# Swaps in a minibinder against UPF0102 protein SAMN05216537_101146

The target is the bacterial UPF0102 protein SAMN05216537_101146.

Target sequence: MNKRQLGQENEYLALKYLTDKGYKIIKRNYRCKLGEIDLIAKKNNRIIFIEVKYRSNSRYGNSIEAVNKRKQQVIRQVARYYLLTNYHSLEIPISFDVIGIDKDKITHIENGF

Starting binder: DEESEAEERARIIRFFRQVFELYYEVMGAEEFEKYKRIFEELFERLRRASPEALRRFYDRFSDDVLDLLAYGDDEALRKLLELVQ

Structure prediction before any mutation:
Amino acid sequence: MNKRQLGQENEYLALKYLTDKGYKIIKRNYRCKLGEIDLIAKKNNRIIFIEVKYRSNSRYGNSIEAVNKRKQQVIRQVARYYLLTNYHSLEIPISFDVIGIDKDKITHIENGF
Amino acid sequence: DEESEAEERARIIRFFRQVFELYYEVMGAEEFEKYKRIFEELFERLRRASPEALRRFYDRFSDDVLDLLAYGDDEALRKLLELVQ
Repeated sequence: MNKRQLGQENEYLALKYLTDKGYKIIKRNYRCKLGEIDLIAKKNNRIIFIEVKYRSNSRYGNSIEAVNKRKQQVIRQVARYYLLTNYHSLEIPISFDVIGIDKDKITHIENGF
Repeated sequence: DEESEAEERARIIRFFRQVFELYYEVMGAEEFEKYKRIFEELFERLRRASPEALRRFYDRFSDDVLDLLAYGDDEALRKLLELVQ
């Protein structure tokens, strides 16, 4: 399985997990000049900005890497841009979540950063 | 639906302020100075505008202000400059 096919399978797993948990998927791979966000979803009148992380399962690392501070800042900026363009307001309840994928195991960290 | 004119004005002004604050954070102080006077003038005009003028401005130019963040579009900036003069 090449890297592109593996990435597509991991995206599908994350989407299925979220859908099964009652999230409505708004955007996949949202991009603007400021950066990108892997997934944007909605649940209970909250907008959820999601970073998807996965382990390469082979040689040396099986832990899900934390989102570093620079990446967190970019995601927060892109999220504000998204909110302003789509809601013209930052007064929307939001969460920044991390979904970790280890083979077929999903770990969902709500408010991960 | 039941938003008063005062609430609408505050909401529109808050929108532009939030865009402006994001712009400042993204571009940094030096680049921001090129646009600071423009945004200050914009806020003064918004505070003084009639309800109809405020809505018209917001409907027409909210996307242009956002485009400055997304694309750095000189054309959108030039349009804003023309409006505040």

Every structure and binding effect described here is computed, not measured.

## Helix 2 and the face of helix 3

Q: What does L42I do in binder helix 2, where the leucine has no lasting contact with the target?

A: The mutant is predicted to bind more tightly and becomes the best design so far. I42 makes no lasting contact either, so the interface does not explain the gain.

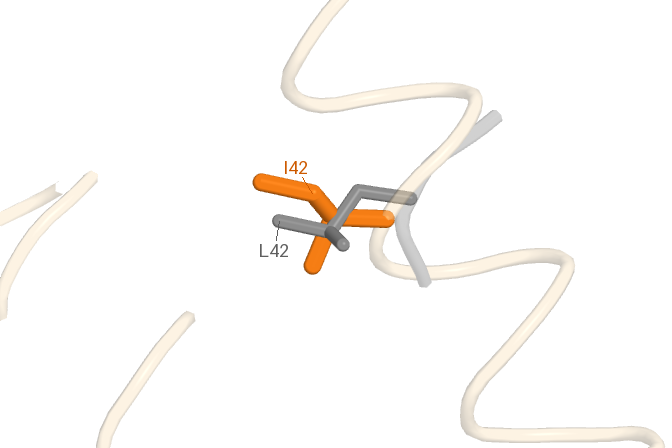
The L42I site, with no target residue close enough to draw; close-ups show old side chains in gray, new ones in orange and target residues in blue. In every panel, a dashed line is a polar contact in that particular model; the discussion ignores those that don't recur across predictions.

Q: Binder Y58, in helix 3, rests against target H88 and hydrogen-bonds to it. What happens with Y58F?

A: Predicted binding is weaker, so tyrosine stays. F58 still lies against H88, and binder Y71 gains contact with target K33. Phenylalanine lacks the hydroxyl, and the lost hydrogen bond is the likely cost.

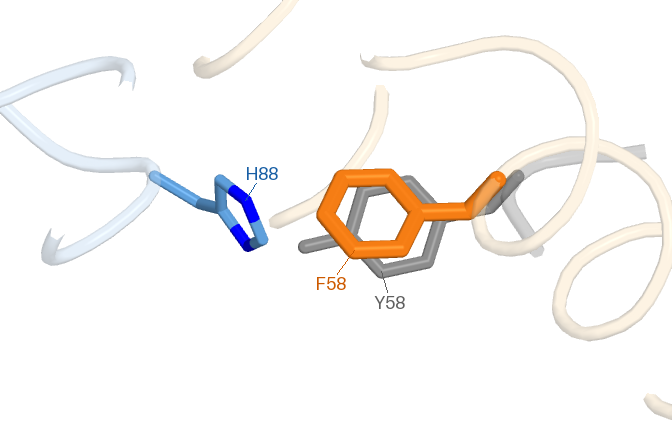
Y58F beside target H88.

Q: Binder R14 in helix 1 touches target E91, while in helix 3, L66 touches target L84 and Y71 grazes target K33. How do R14K, L66I and Y71F fare together?

A: This mutant is predicted to bind more weakly and is dropped. K14 only brushes E91, I66 shifts to target T85, and F71 has no stable contact. Looser packing may be responsible, but no single swap can be blamed.

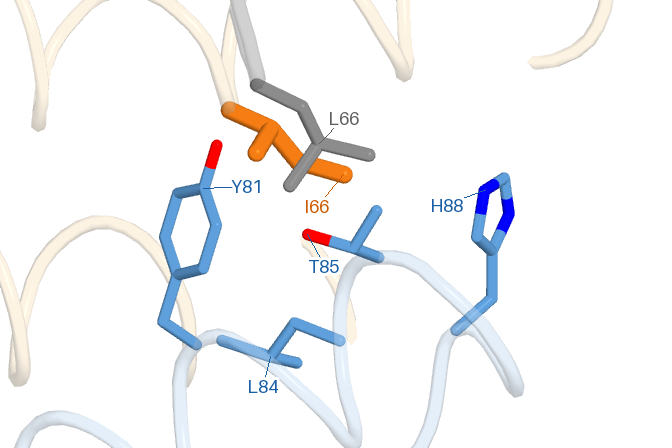
L66I among target Y81, L84, T85 and H88.

Q: What about L66G, which removes the binder side chain lying against target L84?

A: Predicted binding is about unchanged, and leucine stays. G66 only skims target Y81 and T85, but binder L22, S62 and V65 gain contacts with target L84, H88 and T85, respectively. These may offset the missing leucine.

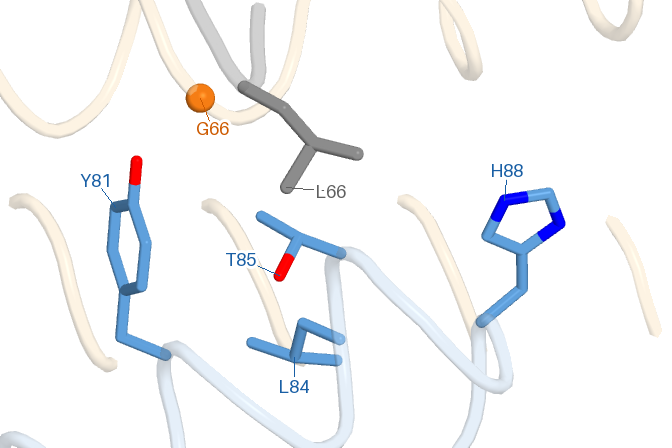
L66G with target Y81, L84, T85 and H88.

## Helix 1 around binder position 15

Q: Binder F15 sets its ring against target L84 and H88. What follows from F15S?

A: The mutant is predicted to bind far more weakly, and F15 is retained. No reliable bound arrangement emerges. A small, polar serine probably cannot replace the broad nonpolar surface of the ring.

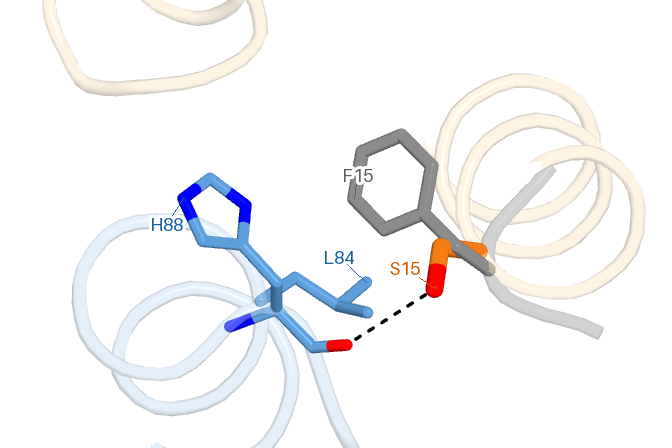
F15S facing target L84 and H88.

Q: What if F15S comes with Y35V and Y71D? Besides the ring on target L84 and H88, this replaces a helix 2 tyrosine with no regular target contact and a helix 3 tyrosine that grazes target K33.

A: Much weaker binding is predicted, and the swaps are discarded. The complex is too uncertain to describe. Since F15S alone is so damaging, it could account for the result.

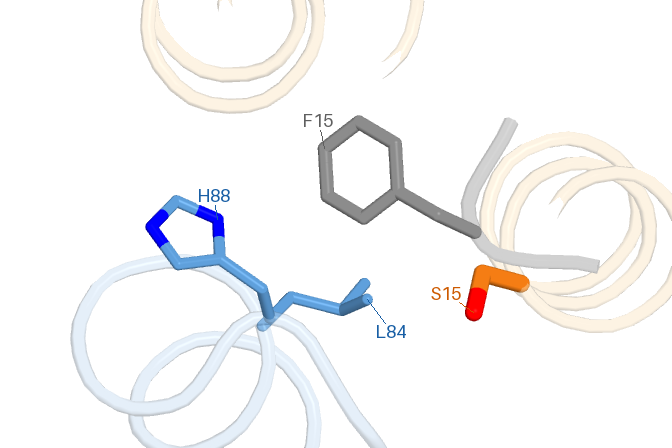
The F15S swap of this mutant, with target L84 and H88.

Q: Binder R14 contacts target E91, F15 contacts target L84 and H88, and L66 also meets L84. What is the effect of R14S, F15N and L66F?

A: The combination is predicted to bind far more weakly and is set aside. Its placement on the target is unreliable. Losing the ring at position 15 is a plausible cause, though the swaps are not separated here.

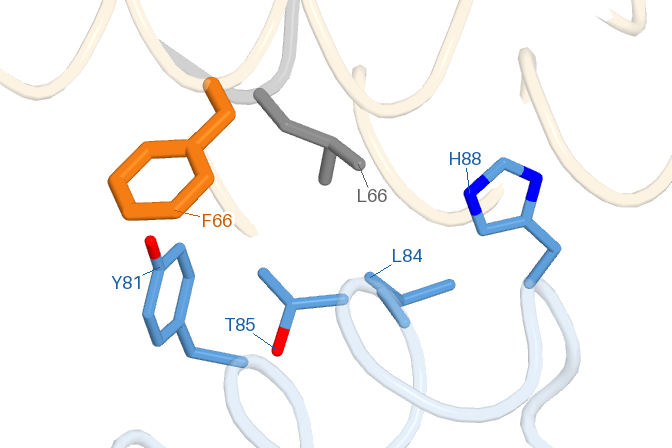
L66F, laid onto the earlier design's pose, near target Y81, L84, T85 and H88.

Q: Binder I12, in helix 1, has no persistent contact with the target. How does I12T turn out?

A: Predicted binding weakens sharply, so isoleucine remains. T12 also stays clear of the target, but helix 3 contacts change: binder L66 trades target L84 for Y81, while binder S62 and V65 meet target H88 and T85. Polar threonine may disturb how the binder's own helices fit together.

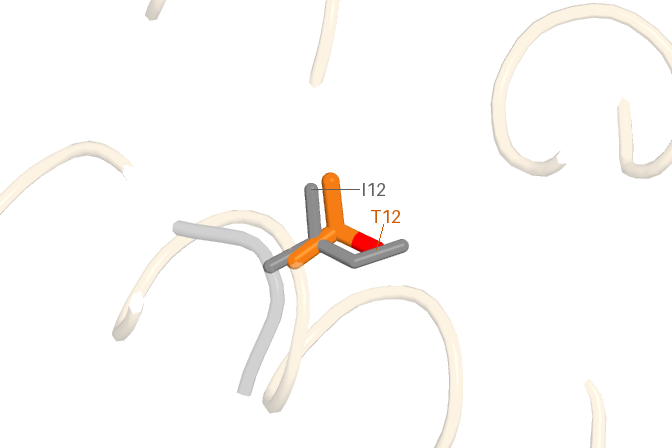
The I12T site, with no target residue near enough to show.

## Helix 3 beside target Y81

Q: Binder L69 and A70 both touch target Y81, while F20 in helix 1 has no steady partner on the target. What comes of F20E, L69I and A70L?

A: This mutant is predicted to bind more tightly, and all three swaps join L42I in the best design so far. L70 lies against Y81, whereas E20 and I69 make no sustained contact. Binder D63 also reaches Y81, binder L22 trades target Q77 for L84, and binder L66 leaves L84. Target H88 now hydrogen-bonds to the backbone of binder F61 instead of to binder Y58. Leucine may cover the Y81 ring better than alanine, but the credit belongs to the set.

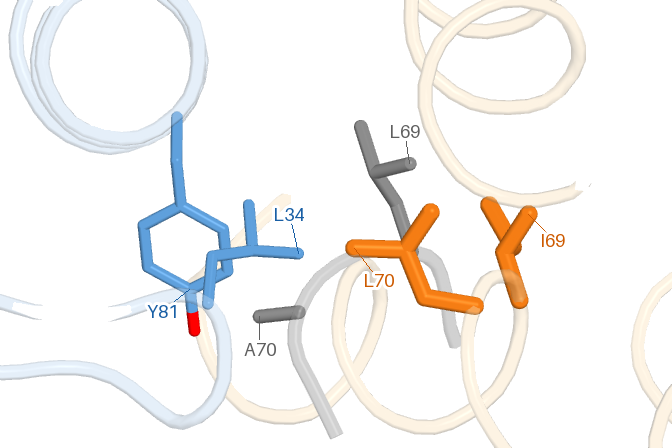
A70L and L69I near target L34 and Y81, with the old binder laid onto the new pose.

Q: Binder L66 now touches target Y81 and T85, D67 touches and hydrogen-bonds to Y81, and Y71 leans on target K33. What do L66Y, D67V and Y71L do?

A: They are predicted to weaken binding greatly, and none is kept. The model finds no dependable placement. Valine's side chain cannot hydrogen-bond, and tyrosine may crowd position 66, so either could contribute.

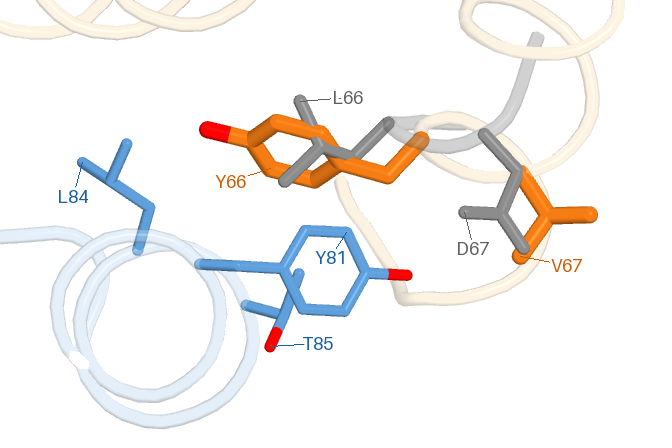
L66Y and D67V beside target Y81, L84 and T85.

Q: And D67K alone, replacing the binder aspartate that hydrogen-bonds to target Y81?

A: The mutant is predicted to bind far more weakly, so D67 stays. K67 hardly reaches Y81, binder D63 loses its contact there, and the bond from binder F61 to target H88 disappears. A short carboxylate can accept a hydrogen bond from the tyrosine hydroxyl, which probably suits this spot better than a long, positive lysine.

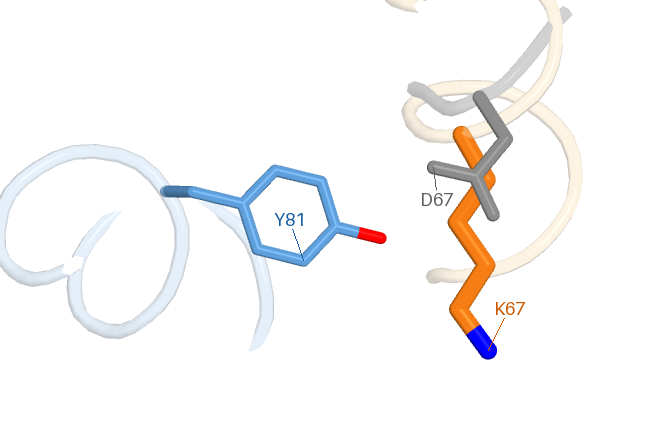
D67K next to target Y81.

Q: Binder L70 sits against target Y81. How does its isomer do in L70I?

A: Binding is predicted to be weaker, and leucine is kept. I70 makes only glancing contact with Y81, although binder E25 gains a hydrogen bond to target Q73 and binder D67 meets target K33. Isoleucine branches closer to the backbone and may fit the ring less well.

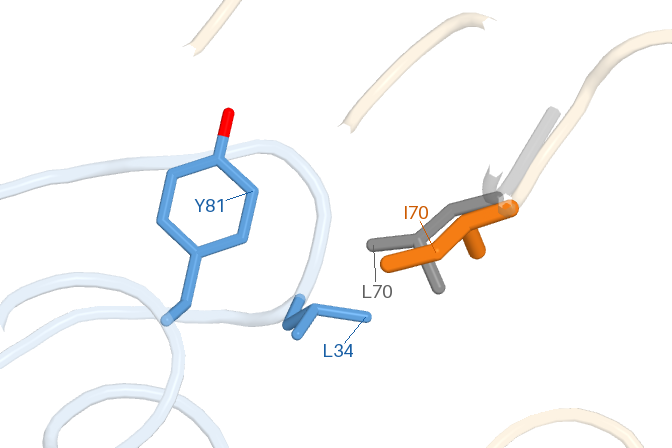
L70I with target L34 and Y81.

## Helices 1 and 3 across the target surface

Q: In helix 1, binder V26 touches L34 in a target loop. What does V26A bring?

A: It brings a large drop in predicted binding and is not adopted. The bound structure is uncertain, but alanine is probably too short to maintain the hydrophobic contact with L34.

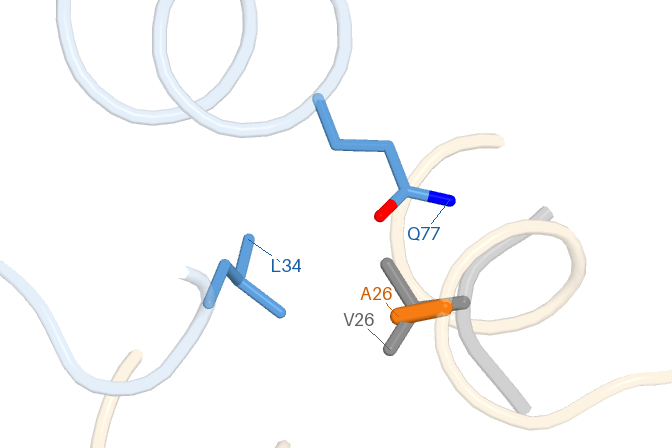
V26A near target L34 and Q77.

Q: Binder Q18, in helix 1, lies against target L90 and hydrogen-bonds to its backbone. How does Q18M compare?

A: The mutant is predicted to bind much more weakly, leaving Q18 in place. No trustworthy complex is obtained. Methionine is similar in size but lacks the amide, which suggests that the hydrogen bond matters.

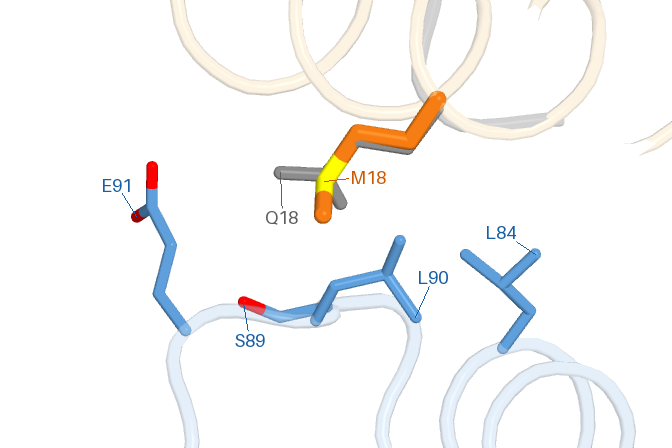
Q18M, laid onto the earlier design's pose, with target L84, S89, L90 and E91.

Q: In helix 3, binder D63 and L66 both contact target Y81 and T85, and L70 contacts Y81. What happens with D63S, L66E and L70F?

A: Far weaker binding is predicted, and the mutant is dropped. F70 spreads over target C32, K33, L34 and Y81, with a backbone hydrogen bond to K33. However, S63 loses contact, E66 only grazes Y81, binder D67 lets go of Y81, and binder F61 loses its bond to target H88. Those losses seem to outweigh anything the new ring adds.

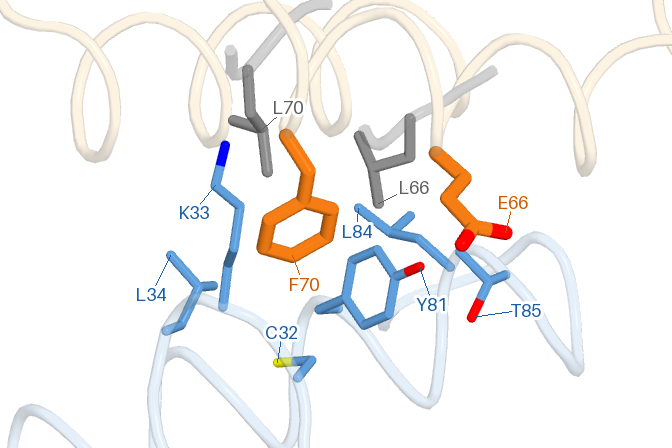
L70F and L66E among target C32, K33, L34, Y81, L84 and T85.

Q: In helix 1, binder V19 touches target L84, and L22 touches target R80, Y81 and L84. Binder E25 meets target Q77 and forms a salt bridge with R80. What about V19T, L22V and E25N?

A: The trio is predicted to bind far more weakly and is rejected. Its new contacts cannot be assigned with confidence. Added polarity at 19, shorter reach at 22 and lost charge at 25 could each play a part.

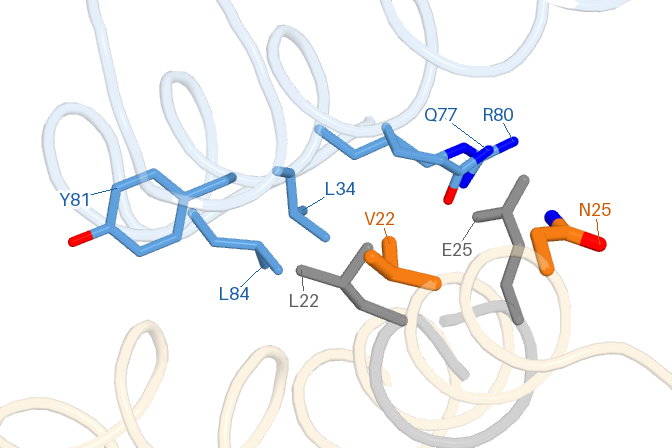
L22V and E25N with target L34, Q77, R80, Y81 and L84.

Q: Binder L66 rests on target Y81 and T85. What does L66G do with F20E, L69I and A70L present?

A: The mutant is predicted to bind more tightly and becomes the best design so far. G66 just brushes Y81 and T85. Binder Y58 regains its hydrogen bond to target H88, replacing that of binder F61, and binder S62 also meets H88. Binder E25 switches from touching target Q77 to hydrogen-bonding with it, while binder D63 leaves Y81. Removing bulk may let the helices settle differently. The same swap is neutral earlier, so its benefit appears to depend on the surrounding sequence.

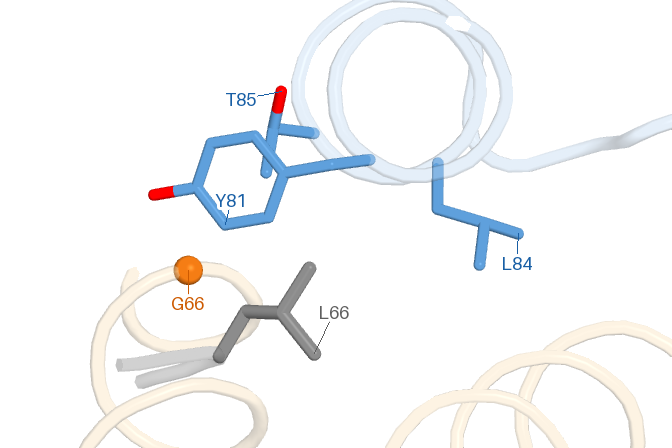
L66G beside target Y81, L84 and T85.

## The whole interface

The best design overall carries F20E, L42I, L66G, L69I and A70L, and is predicted to bind far more tightly than the start, with a confidently modelled interface.

Final binder: DEESEAEERARIIRFFRQVEELYYEVMGAEEFEKYKRIFEEIFERLRRASPEALRRFYDRFSDDVGDLILYGDDEALRKLLELVQ

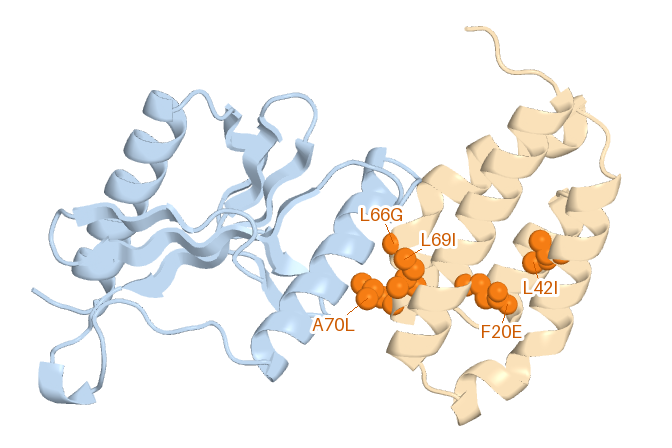
The final complex, with the target pale blue, the binder pale orange and side chains that differ from the start as orange spheres.

The predictions favor a binder that covers target L34, Y81, L84 and H88 with well-fitted nonpolar side chains. On helix 1, that means an aromatic F15 against L84 and H88, V19 and L22 on the target helix, and V26 against L34. On helix 3, V65 covers target L84 and T85, I69 and L70 meet Y81, and Y71 meets target K33. In this setting, glycine is preferred at binder position 66.

The favored polar residues have specific partners: the amide of binder Q18 with the target L90 backbone, the hydroxyl of binder Y58 with target H88, and binder E25 and R14 in salt bridges with target R80 and E91.

The predictions argue against a small polar residue at binder position 15, a shorter side chain at 26, isoleucine at 70, lysine for D67, and removing the hydrogen-bonding groups at 18 or 58. They also favor keeping the nonpolar I12, even though it makes no lasting contact with the target.